# Reading a Binder Interface Residue by Residue: A Thioesterase-Domain Target

The target is a thioesterase domain-containing protein from Bacillota; the binder is a 93-residue miniprotein.

Target sequence: MSTLEEIKNNRIQQNRFMTYNFIELSTLEQDRAECRLTLRTESTNPYGMLHGGALYTLADCATGSAAHSDGRTYVTQNSSMSFLANIKEGTAVAVAAVVHRGRKTCLVNVNITNEATGKLLATGSFTFFCTSKE

Starting binder sequence: SAAVEQLARSAVYLADLLELPPTPEGVGELIFDLVADDVVVQFTAEDVNEIVNLVARAMGMSGMAKDIFEIIREKLKEEGSEIDLDDYEFKPQ

A model of the two together, with the target as the first chain:
């Protein structure tokens, strides 16, 4: 059985898309994860705010990490996001929490907030399908 | 409905990704897992019927659609699901 620390380290090492997009997995707990993205030029849209795709990737990394906290492997089945606000500086924090963990599916909600103010920037819901063999 | 079509497309995608054998047991278990675990949409017996027909057609398994449905019926009953197929008559397409 992998510990949560081992699962977290494996996610960081194996999710190259996360590190390629400058996303940090800061916390992994059972059914909960926190990811962070500090704004930088590569993550911005033409107006100097976080790109919608960067926010989506941040959400996917957080929700995927929360899903993986049971030690099983998953792929994304579907998702949706609502974009409510943005930032031109600082850090966006995604907090993901498992809502339902079924036999083969995992529904995870995520909120992305401005670290400095607590303002909600985006919210989403992701469904993952377990790829582990029994 | 849109939820039915989306789930059917997910099933076809996942069957390919997971390299599932094209058998009623494999495909039926996959559809069961998808419908029984969904907390956003409560699928009806008629929804399950349509999902099976869509998936079977997409995978070239139309001749096995009833067999797929029967696997799902059995699994839903075993798990005590709120989706009740006990007296439902499968309607192939």
């Amino acid at each position: 059985m992998s510990t949560l620390e081992e699962i977290k380290n494996n996610r960081i090492q194996q999710n190259r898309f996360m590190t390629y997009n400058f996303i940090e997995l800061s916390t992994l707990e059972q059914d909960r994860a926190e990811c962070r993205l500090t704004l930088r030029t590569e993550s911005t849209n033409p107006y100097g705010m976080l790109h919608g795709g960067a926010l989506y990737t941040l959400a996917d990394c957080a929700t995927g990490s929360a899903a993986h906290s049971d030690g099983r492997t998953y792929v994304t089945q579907n998702s949706s996001m609502s974009f409510l606000a943005n930032i031109k500086e600082g850090t966006a924090v995604a907090v993901a929490a498992v809502v339902h963990r079924g036999r083969k599916t995992c529904l995870v909600n995520v909120n992305i907030t401005n670290e400095a103010t607590g303002k909600l920037l985006a919210t989403g819901s992701f469904t993952f399908f377990c790829t582990s063999k029994e | 409905s849109a939820a039915v079509e989306q789930l059917a497309r997910s099933a076809v995608y996942l069957a390919d990704l997971l390299e599932l054998p094209p058998t009623p047991e494999g495909v039926g278990e996959l559809i069961f897992d998808l419908v029984a675990d969904d907390v956003v949409v409560q699928f009806t017996a008629e929804d399950v019927n349509e999902i099976v027909n869509l998936v079977a057609r997409a995978m070239g398994m139309s001749g096995m659609a009833k067999d797929i449905f029967e696997i799902i019926r059995e699994k839903l009953k075993e798990e005590g699901s709120e989706i009740d197929l006990d007296d439902y008559e499968f309607k192939p397409q």

Every structure and outcome below is computed by a structure prediction model; nothing has been measured in an assay.

The target site combines strand residues V75, T76, Q77, N78, H100, T105, L107 and F129 with loop residues G102, R103, K104 and T131. It therefore offers a greasy, aromatic patch around F129, polar groups at Q77 and N78, and two positive charges at R103 and K104.

The starting binder meets it with two helices and a loop. From helix 1, L14 and L18 lie against F129, L18 also reaches T131, and L17 covers V75. From helix 2, L30 and L34 add to the cover on F129, D33 sits by K104, and D37 hydrogen-bonds around H100 and the R103–T105 stretch. In the loop that follows, V39 rests on H100. This design is the first reference; each trial is compared with the reference of the moment.

## 1. L18→N with E79→I

L18, on helix 1 of the binder, lies against target F129 and T131. E79, on helix 4, has no lasting contact with the target. The trial changes both.

Annotation: L18→N with E79→I, probably a worse binder. The reference stays. Neither new side chain is placed reliably, so the contacts cannot be read. A likely factor is asparagine's polarity, a poor match for aromatic F129, though the pair was not separated.

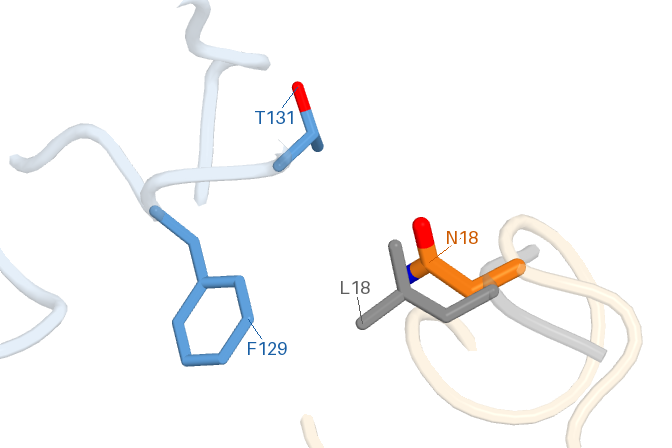
Close-up of L18→N, with the old side chain in gray, the new one in orange and target residues F129 and T131 in blue. Dashes in these pictures mark polar contacts in a single prediction; some don't hold up in repeat predictions, and the text doesn't count them.

## 2. D33→H

D33, on helix 2 of the binder, sits against target K104. This mutation swaps its acid for a histidine ring.

Once D33→H is introduced, the predicted interaction between binder and target persists essentially unaltered. The reference stays. H33 touches both R103 and K104, so the larger ring perhaps makes up in contact for the negative charge it gives away.

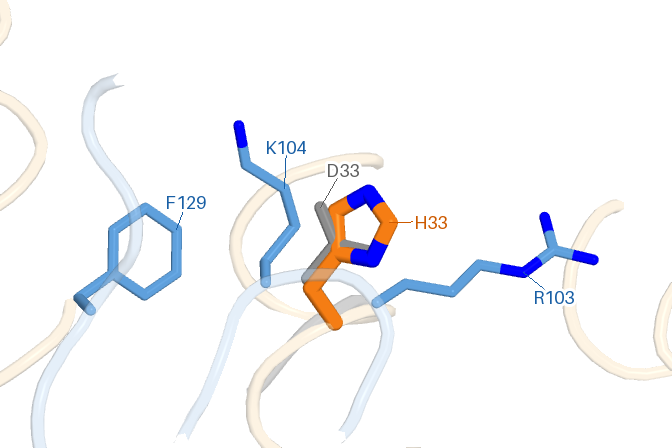
Close-up of D33→H beside target residues R103, K104 and F129.

## 3. S10→K with I72→V

S10, on helix 1, makes only slight contact with target Q77. I72, on helix 4, has no lasting target contact. Here lysine replaces the first and valine the second.

Note on S10→K with I72→V: predicted binding goes down, and by a large margin. The reference stays. The model does not settle on a position for either new residue. Lysine is longer than serine and positively charged, but the contacts do not explain so large a drop, nor show which mutation causes it.

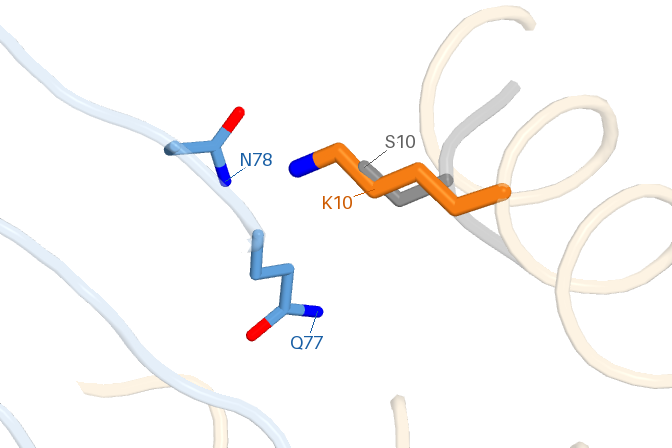
Close-up of S10→K beside target residues Q77 and N78.

## 4. Y13→E with E79→L

Y13, on helix 1, grazes target T76; E79 still lacks a steady partner. The trial puts an acid at 13 and a leucine at 79.

The model says Y13→E with E79→L greatly weakens the interface with the target. The reference stays. Both new side chains are modelled without confidence. Glutamate replaces an aromatic ring with a charge, which may hurt, but Y13's light contact is too little to account for the size of the loss.

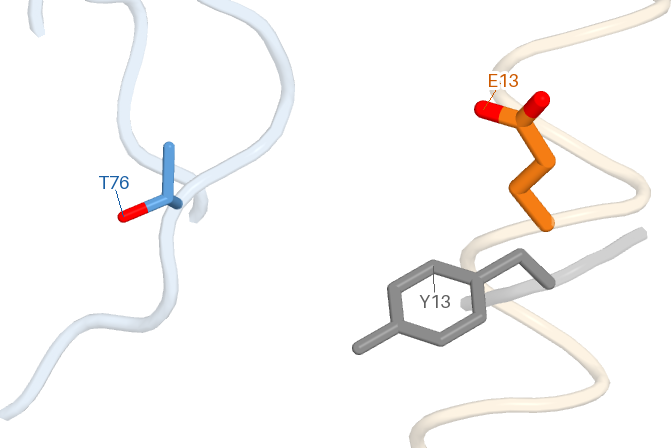
Close-up of Y13→E beside target residue T76.

## 5. D33→Q with V40→W

D33 returns, again starting from its contact with target K104. Its partner in this trial is V40, a loop residue that lightly meets target L107 and now becomes tryptophan.

Annotation: D33→Q with V40→W, probably a worse binder. The reference stays. Neither new residue has a dependable position. Losing the charge at 33 is a doubtful explanation by itself, because histidine there was tolerated; the bulky tryptophan may contribute, but the trial cannot separate the two.

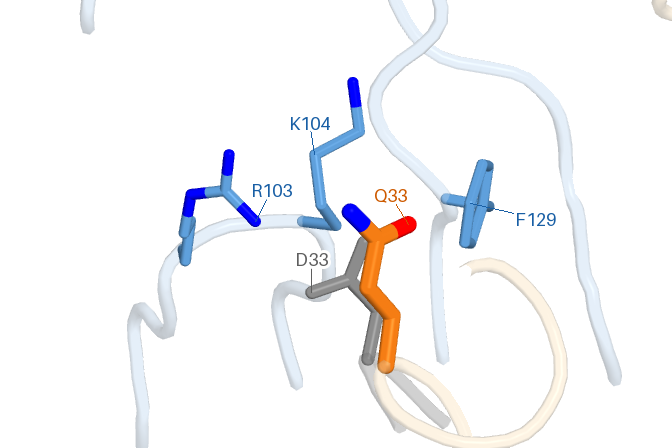
Close-up of D33→Q beside target residues R103, K104 and F129.

## 6. D33→A

The same aspartate is now changed alone, to alanine. This removes both the charge and most of the side chain facing target K104.

Once D33→A is introduced, the interaction is predicted to hold at about the same strength. The reference stays. Even the small A33 remains in contact with K104. The inference is that the acid at 33 contributes little in this design.

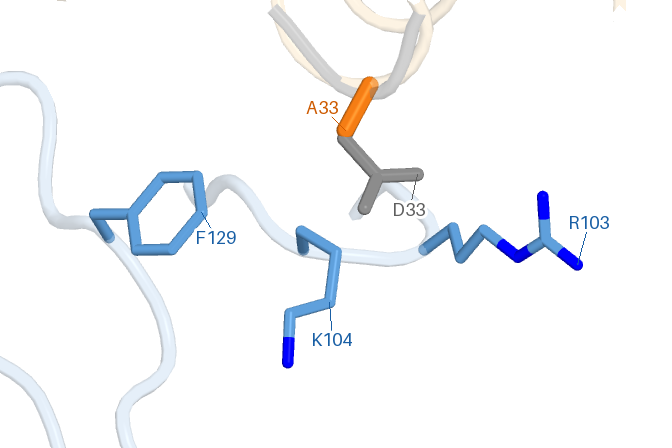
Close-up of D33→A beside target residues R103, K104 and F129.

## 7. L17→A with V39→R

L17, on helix 1, covers target V75, while V39, in the loop after helix 2, rests on target H100. The trial shortens the first to alanine and makes the second a long, positively charged arginine.

Note on L17→A with V39→R: predicted binding goes down. The reference stays. A17 no longer reaches the target steadily, and R39 keeps only a faint contact with H100. Nearby, D37 loses its backbone hydrogen bond to H100, while D33 gains contact with F129. Reduced greasy contact is a plausible cause, with the two mutations' shares unknown.

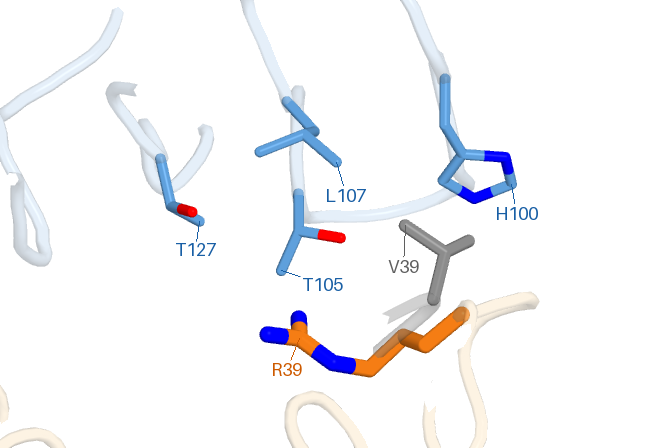
Close-up of V39→R beside target residues H100, T105, L107 and T127.

## 8. E79→K

E79, on helix 4, has appeared only alongside other mutations. Now it changes alone, from negative to positive, with no steady target contact to begin with.

The model says E79→K leaves the interface with the target about as strong as before. The reference stays. K79 makes no lasting contact either, which fits the result: a charge without a partner has little to lose.

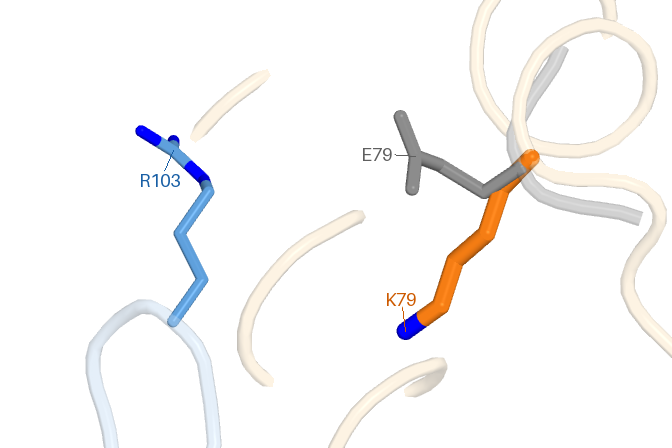
Close-up of E79→K beside target residue R103.

## 9. L18→I with E79→D

L18, lying on target F129 and T131, becomes isoleucine, a greasy residue of the same size but different shape. E79, still without a partner, becomes the shorter acid aspartate.

Annotation: L18→I with E79→D, probably a neutral change. The reference stays. I18 touches F129 and T131 more lightly, and D79 finds no steady contact. Keeping a greasy side chain at 18 may be enough to preserve the predicted binding.

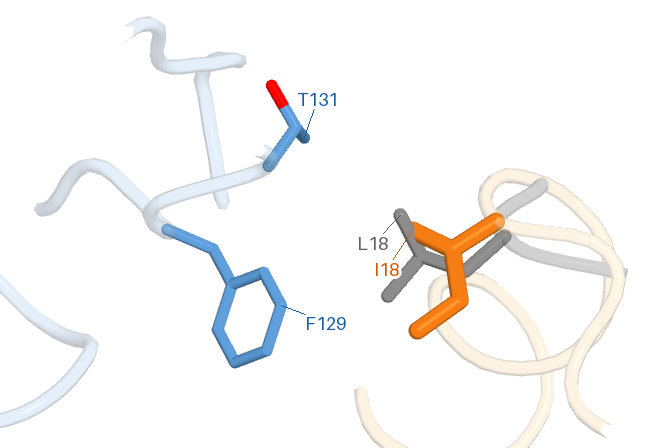
Close-up of L18→I beside target residues F129 and T131.

## 10. L18→S with F32→L

Position 18 now receives serine, small and polar, in place of the leucine on F129 and T131. At the same time F32, on helix 2 and in slight contact with target R103, becomes leucine.

Once L18→S and F32→L are introduced, the predicted interaction weakens greatly. The reference stays. Neither replacement is confidently placed. Serine offers F129 little greasy surface, a likely part of the loss, but F32→L may also matter.

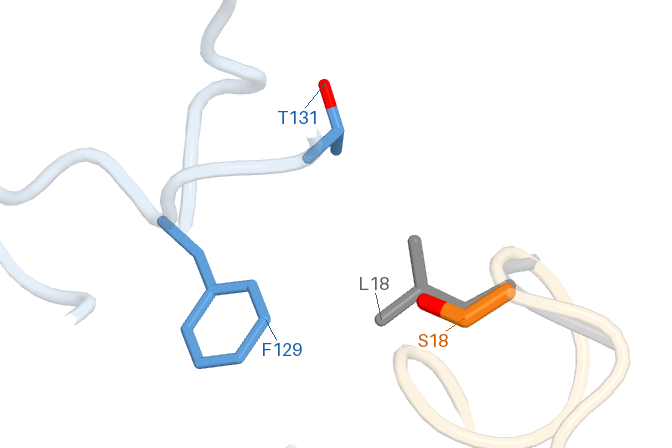
Close-up of L18→S beside target residues F129 and T131.

## 11. S10→D

S10, with its slight contact to target Q77, is changed alone, this time to an acid.

Note on S10→D: predicted binding goes up, a plain gain. This design becomes the reference. D10 hydrogen-bonds to both Q77 and N78 and sits firmly against Q77. An acid probably suits these two polar side chains because it can form hydrogen bonds where serine formed none.

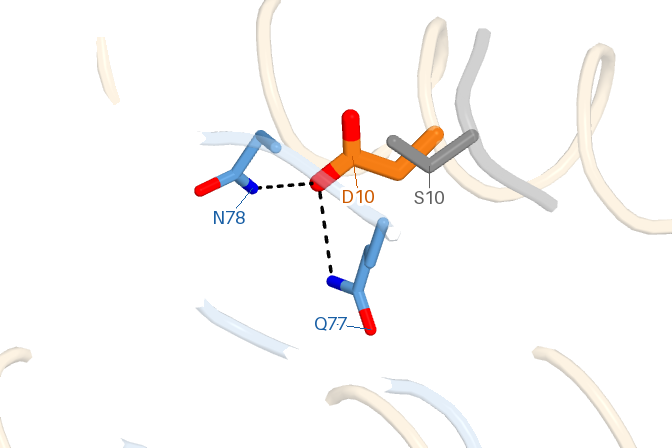
Close-up of S10→D beside target residues Q77 and N78.

## 12. D10→N

The new D10, hydrogen-bonded to target Q77 and N78, is changed to asparagine, which is nearly the same size but uncharged.

The model says D10→N greatly weakens the interface with the target. The reference keeps D10. N10 still touches Q77, but both hydrogen bonds are gone. Since size hardly changes, the acid's charge and its hydrogen bonds are the likely difference.

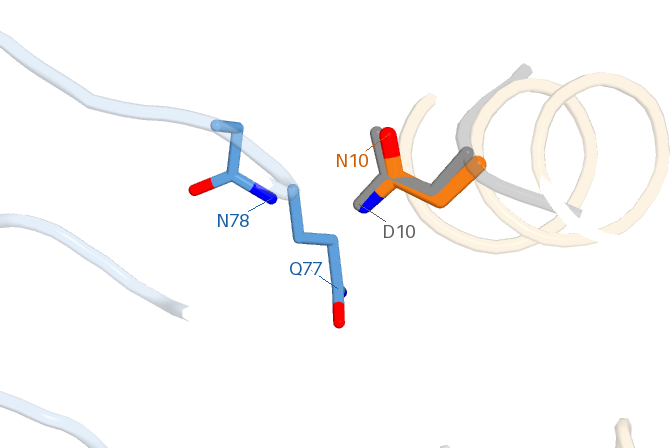
Close-up of D10→N beside target residues Q77 and N78.

## 13. D37→Q

D37, near the end of helix 2, is the binder's most connected residue. Its side chain hydrogen-bonds to the backbone of target R103, K104 and T105 and to T105's side chain, and it touches G102 and T105. Glutamine is longer and uncharged.

Annotation: D37→Q, probably a much worse binder. The reference stays. Q37 keeps a hydrogen bond to the backbone of R103 and touches G102 and R103, but its links to K104 and T105 disappear. The lost hydrogen bonds, and perhaps the lost charge, fit the drop.

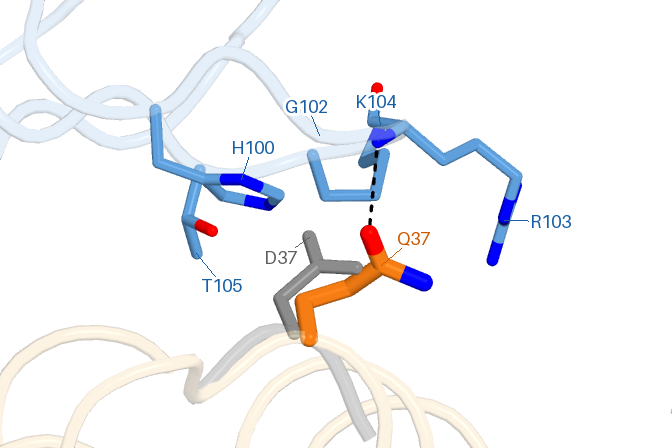
Close-up of D37→Q beside target residues H100, G102, R103, K104 and T105.

## 14. D37→K with V39→L

D37 now becomes lysine, reversing its charge amid the same network. V39, resting on target H100, becomes the slightly larger leucine.

Once D37→K and V39→L are introduced, the predicted interaction weakens greatly. The reference stays. L39 still rests on H100, whereas K37 retains only contact with T105. A positive charge near R103 and K104 is probably unwelcome, though the contribution of V39→L is not isolated.

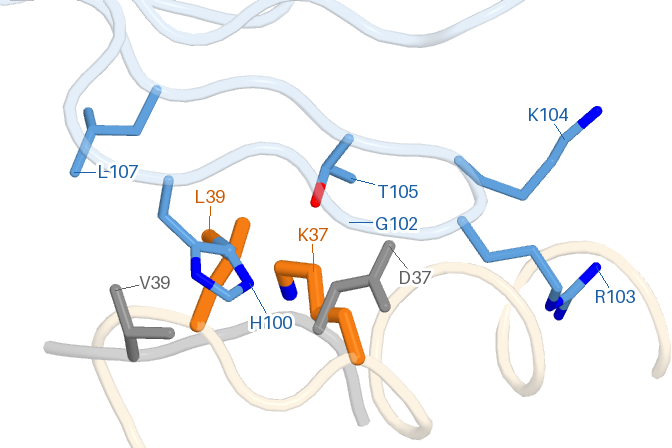
Close-up of D37→K and V39→L beside target residues H100, G102, R103, K104, T105 and L107.

## 15. F32→W

F32, on helix 2, rests against target R103 in the current reference. Tryptophan is a larger aromatic residue.

Note on F32→W: predicted binding stays put, more or less. The reference stays. W32 also lies against R103, so one aromatic ring appears to substitute for the other, and the extra size brings no evident benefit.

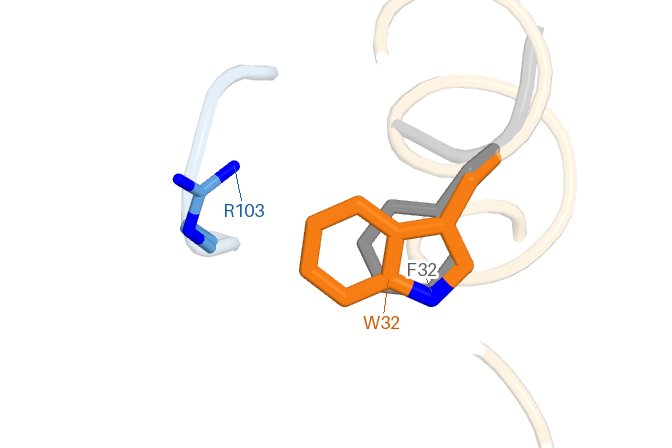
Close-up of F32→W beside target residue R103.

## 16. D33→Y with V40→E

In the present reference D33 touches target K104 and forms a salt bridge with R103. V40 brushes L107. The trial places tyrosine at 33 and glutamate at 40.

The model says D33→Y with V40→E strengthens the interface with the target, a plain gain. Both mutations enter the reference. Y33 spans R103, K104 and F129, and E40 sits more closely on L107. Tyrosine's broad aromatic surface may outweigh the lost salt bridge, but the credit cannot be divided between the two.

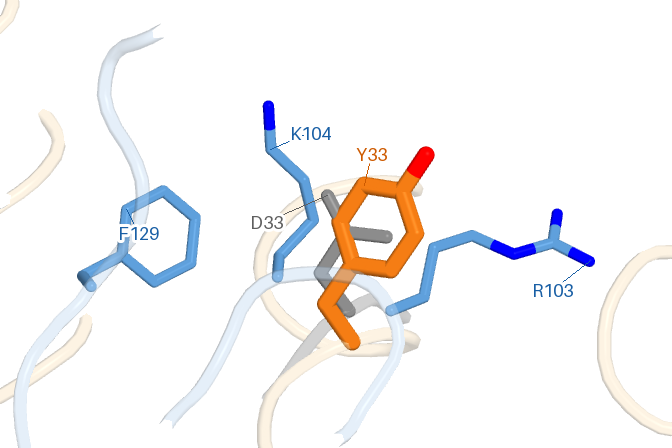
Close-up of D33→Y beside target residues R103, K104 and F129.

## 17. L17→V with E79→D

L17 covers target V75. E79, unpartnered in earlier references, now forms a salt bridge with R103. Valine trims the first residue and aspartate shortens the second.

Annotation: L17→V with E79→D, probably a better binder, by a plain margin. Both mutations enter the reference. V17 meets V75 only lightly, and D79 keeps the salt bridge. Elsewhere, L18 gains contact with T131, F32 touches R103, and D37 adds a salt bridge to R103. These gains fit the outcome, but why they arise, and from which mutation, is unclear.

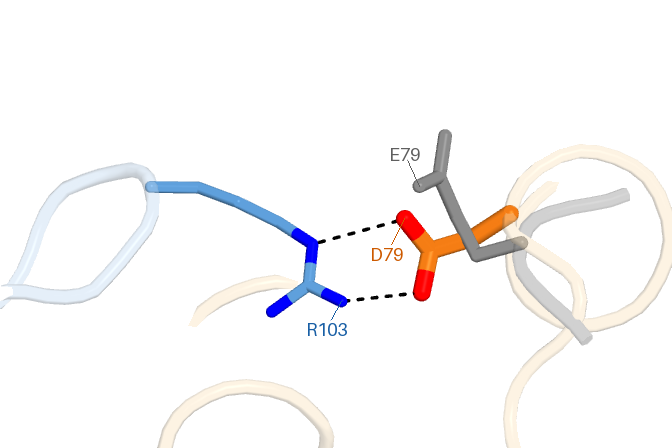
Close-up of E79→D beside target residue R103.

## 18. L34→A

L34, on helix 2, lies on target F129. Alanine cuts that side chain to a stub.

Once L34→A is introduced, the predicted interaction weakens greatly. The reference stays. A34 has no steady target contact, and F32 and D37 both lose their packing against R103. Lost greasy cover on F129 is the likely root.

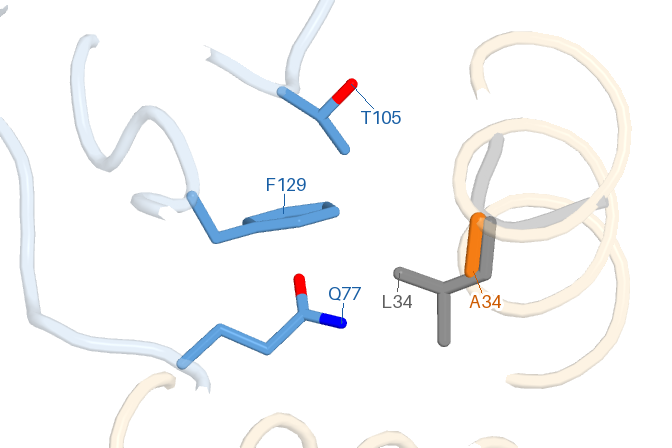
Close-up of L34→A beside target residues Q77, T105 and F129.

## 19. D37→P

D37 now bonds through its backbone to target H100, and through its side chain to T105 and the backbone of R103, K104 and T105, with a salt bridge to R103. Proline has no acid and a rigid ring.

Note on D37→P: predicted binding goes down, by a large margin. The reference stays. P37 makes no steady target contact, and V39 loses its place on H100. The missing acid network probably explains much of this.

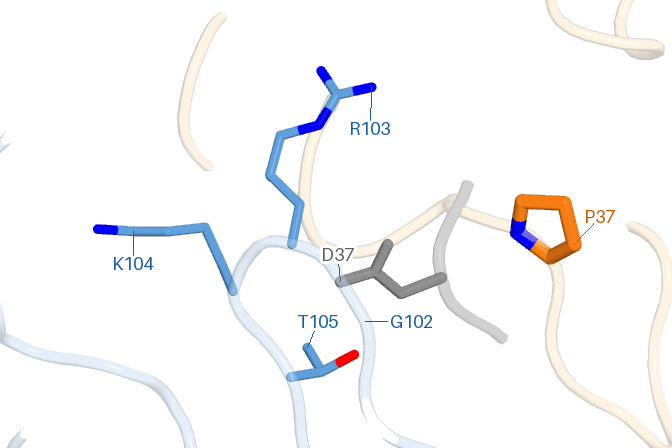
Close-up of D37→P beside target residues G102, R103, K104 and T105.

## The final design

The best design overall is the reference set in trial 17, carrying S10→D, L17→V, D33→Y, V40→E and E79→D. It is predicted to bind far better than the starting design.

Final binder sequence: SAAVEQLARDAVYLADVLELPPTPEGVGELIFYLVADDVEVQFTAEDVNEIVNLVARAMGMSGMAKDIFEIIREKLKEDGSEIDLDDYEFKPQ

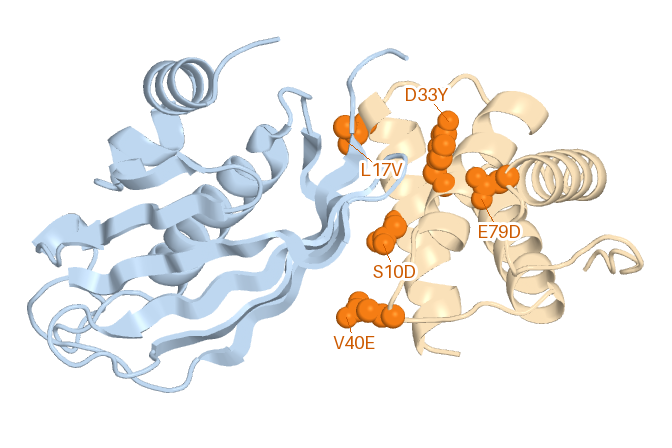
The whole final complex, with the target in pale blue, the binder in pale orange and the side chains that differ from the start as orange spheres.

## What this target wants from a binder

The predictions favor an acid at binder position 37, facing H100 and the G102–T105 stretch. Glutamine and proline there, and lysine alongside a second mutation, all bring large predicted losses. They also favor aspartate at position 10, where it hydrogen-bonds to Q77 and N78; asparagine is much poorer, and lysine fared badly in a paired trial.

F129 calls for greasy cover. Leucine at 34 matters greatly, since alanine is costly. At 18, leucine or isoleucine seems to serve, while asparagine and serine coincide with losses in paired trials. L14 and L30 also lie on F129, but were never varied.

Position 33 is more forgiving: histidine and alanine change little, and tyrosine looks promising beside R103, K104 and F129, though it arrived with V40→E. At 32, phenylalanine and tryptophan appear interchangeable against R103. At 79, an acid can pair with R103 in the later designs, but its value is unproven, as lysine was tolerated earlier. Position 17 accepts valine in a successful pair, whereas alanine appeared in a weaker one.

The main things to avoid are losing the acid at 37 or 10, and thinning the greasy cover over F129.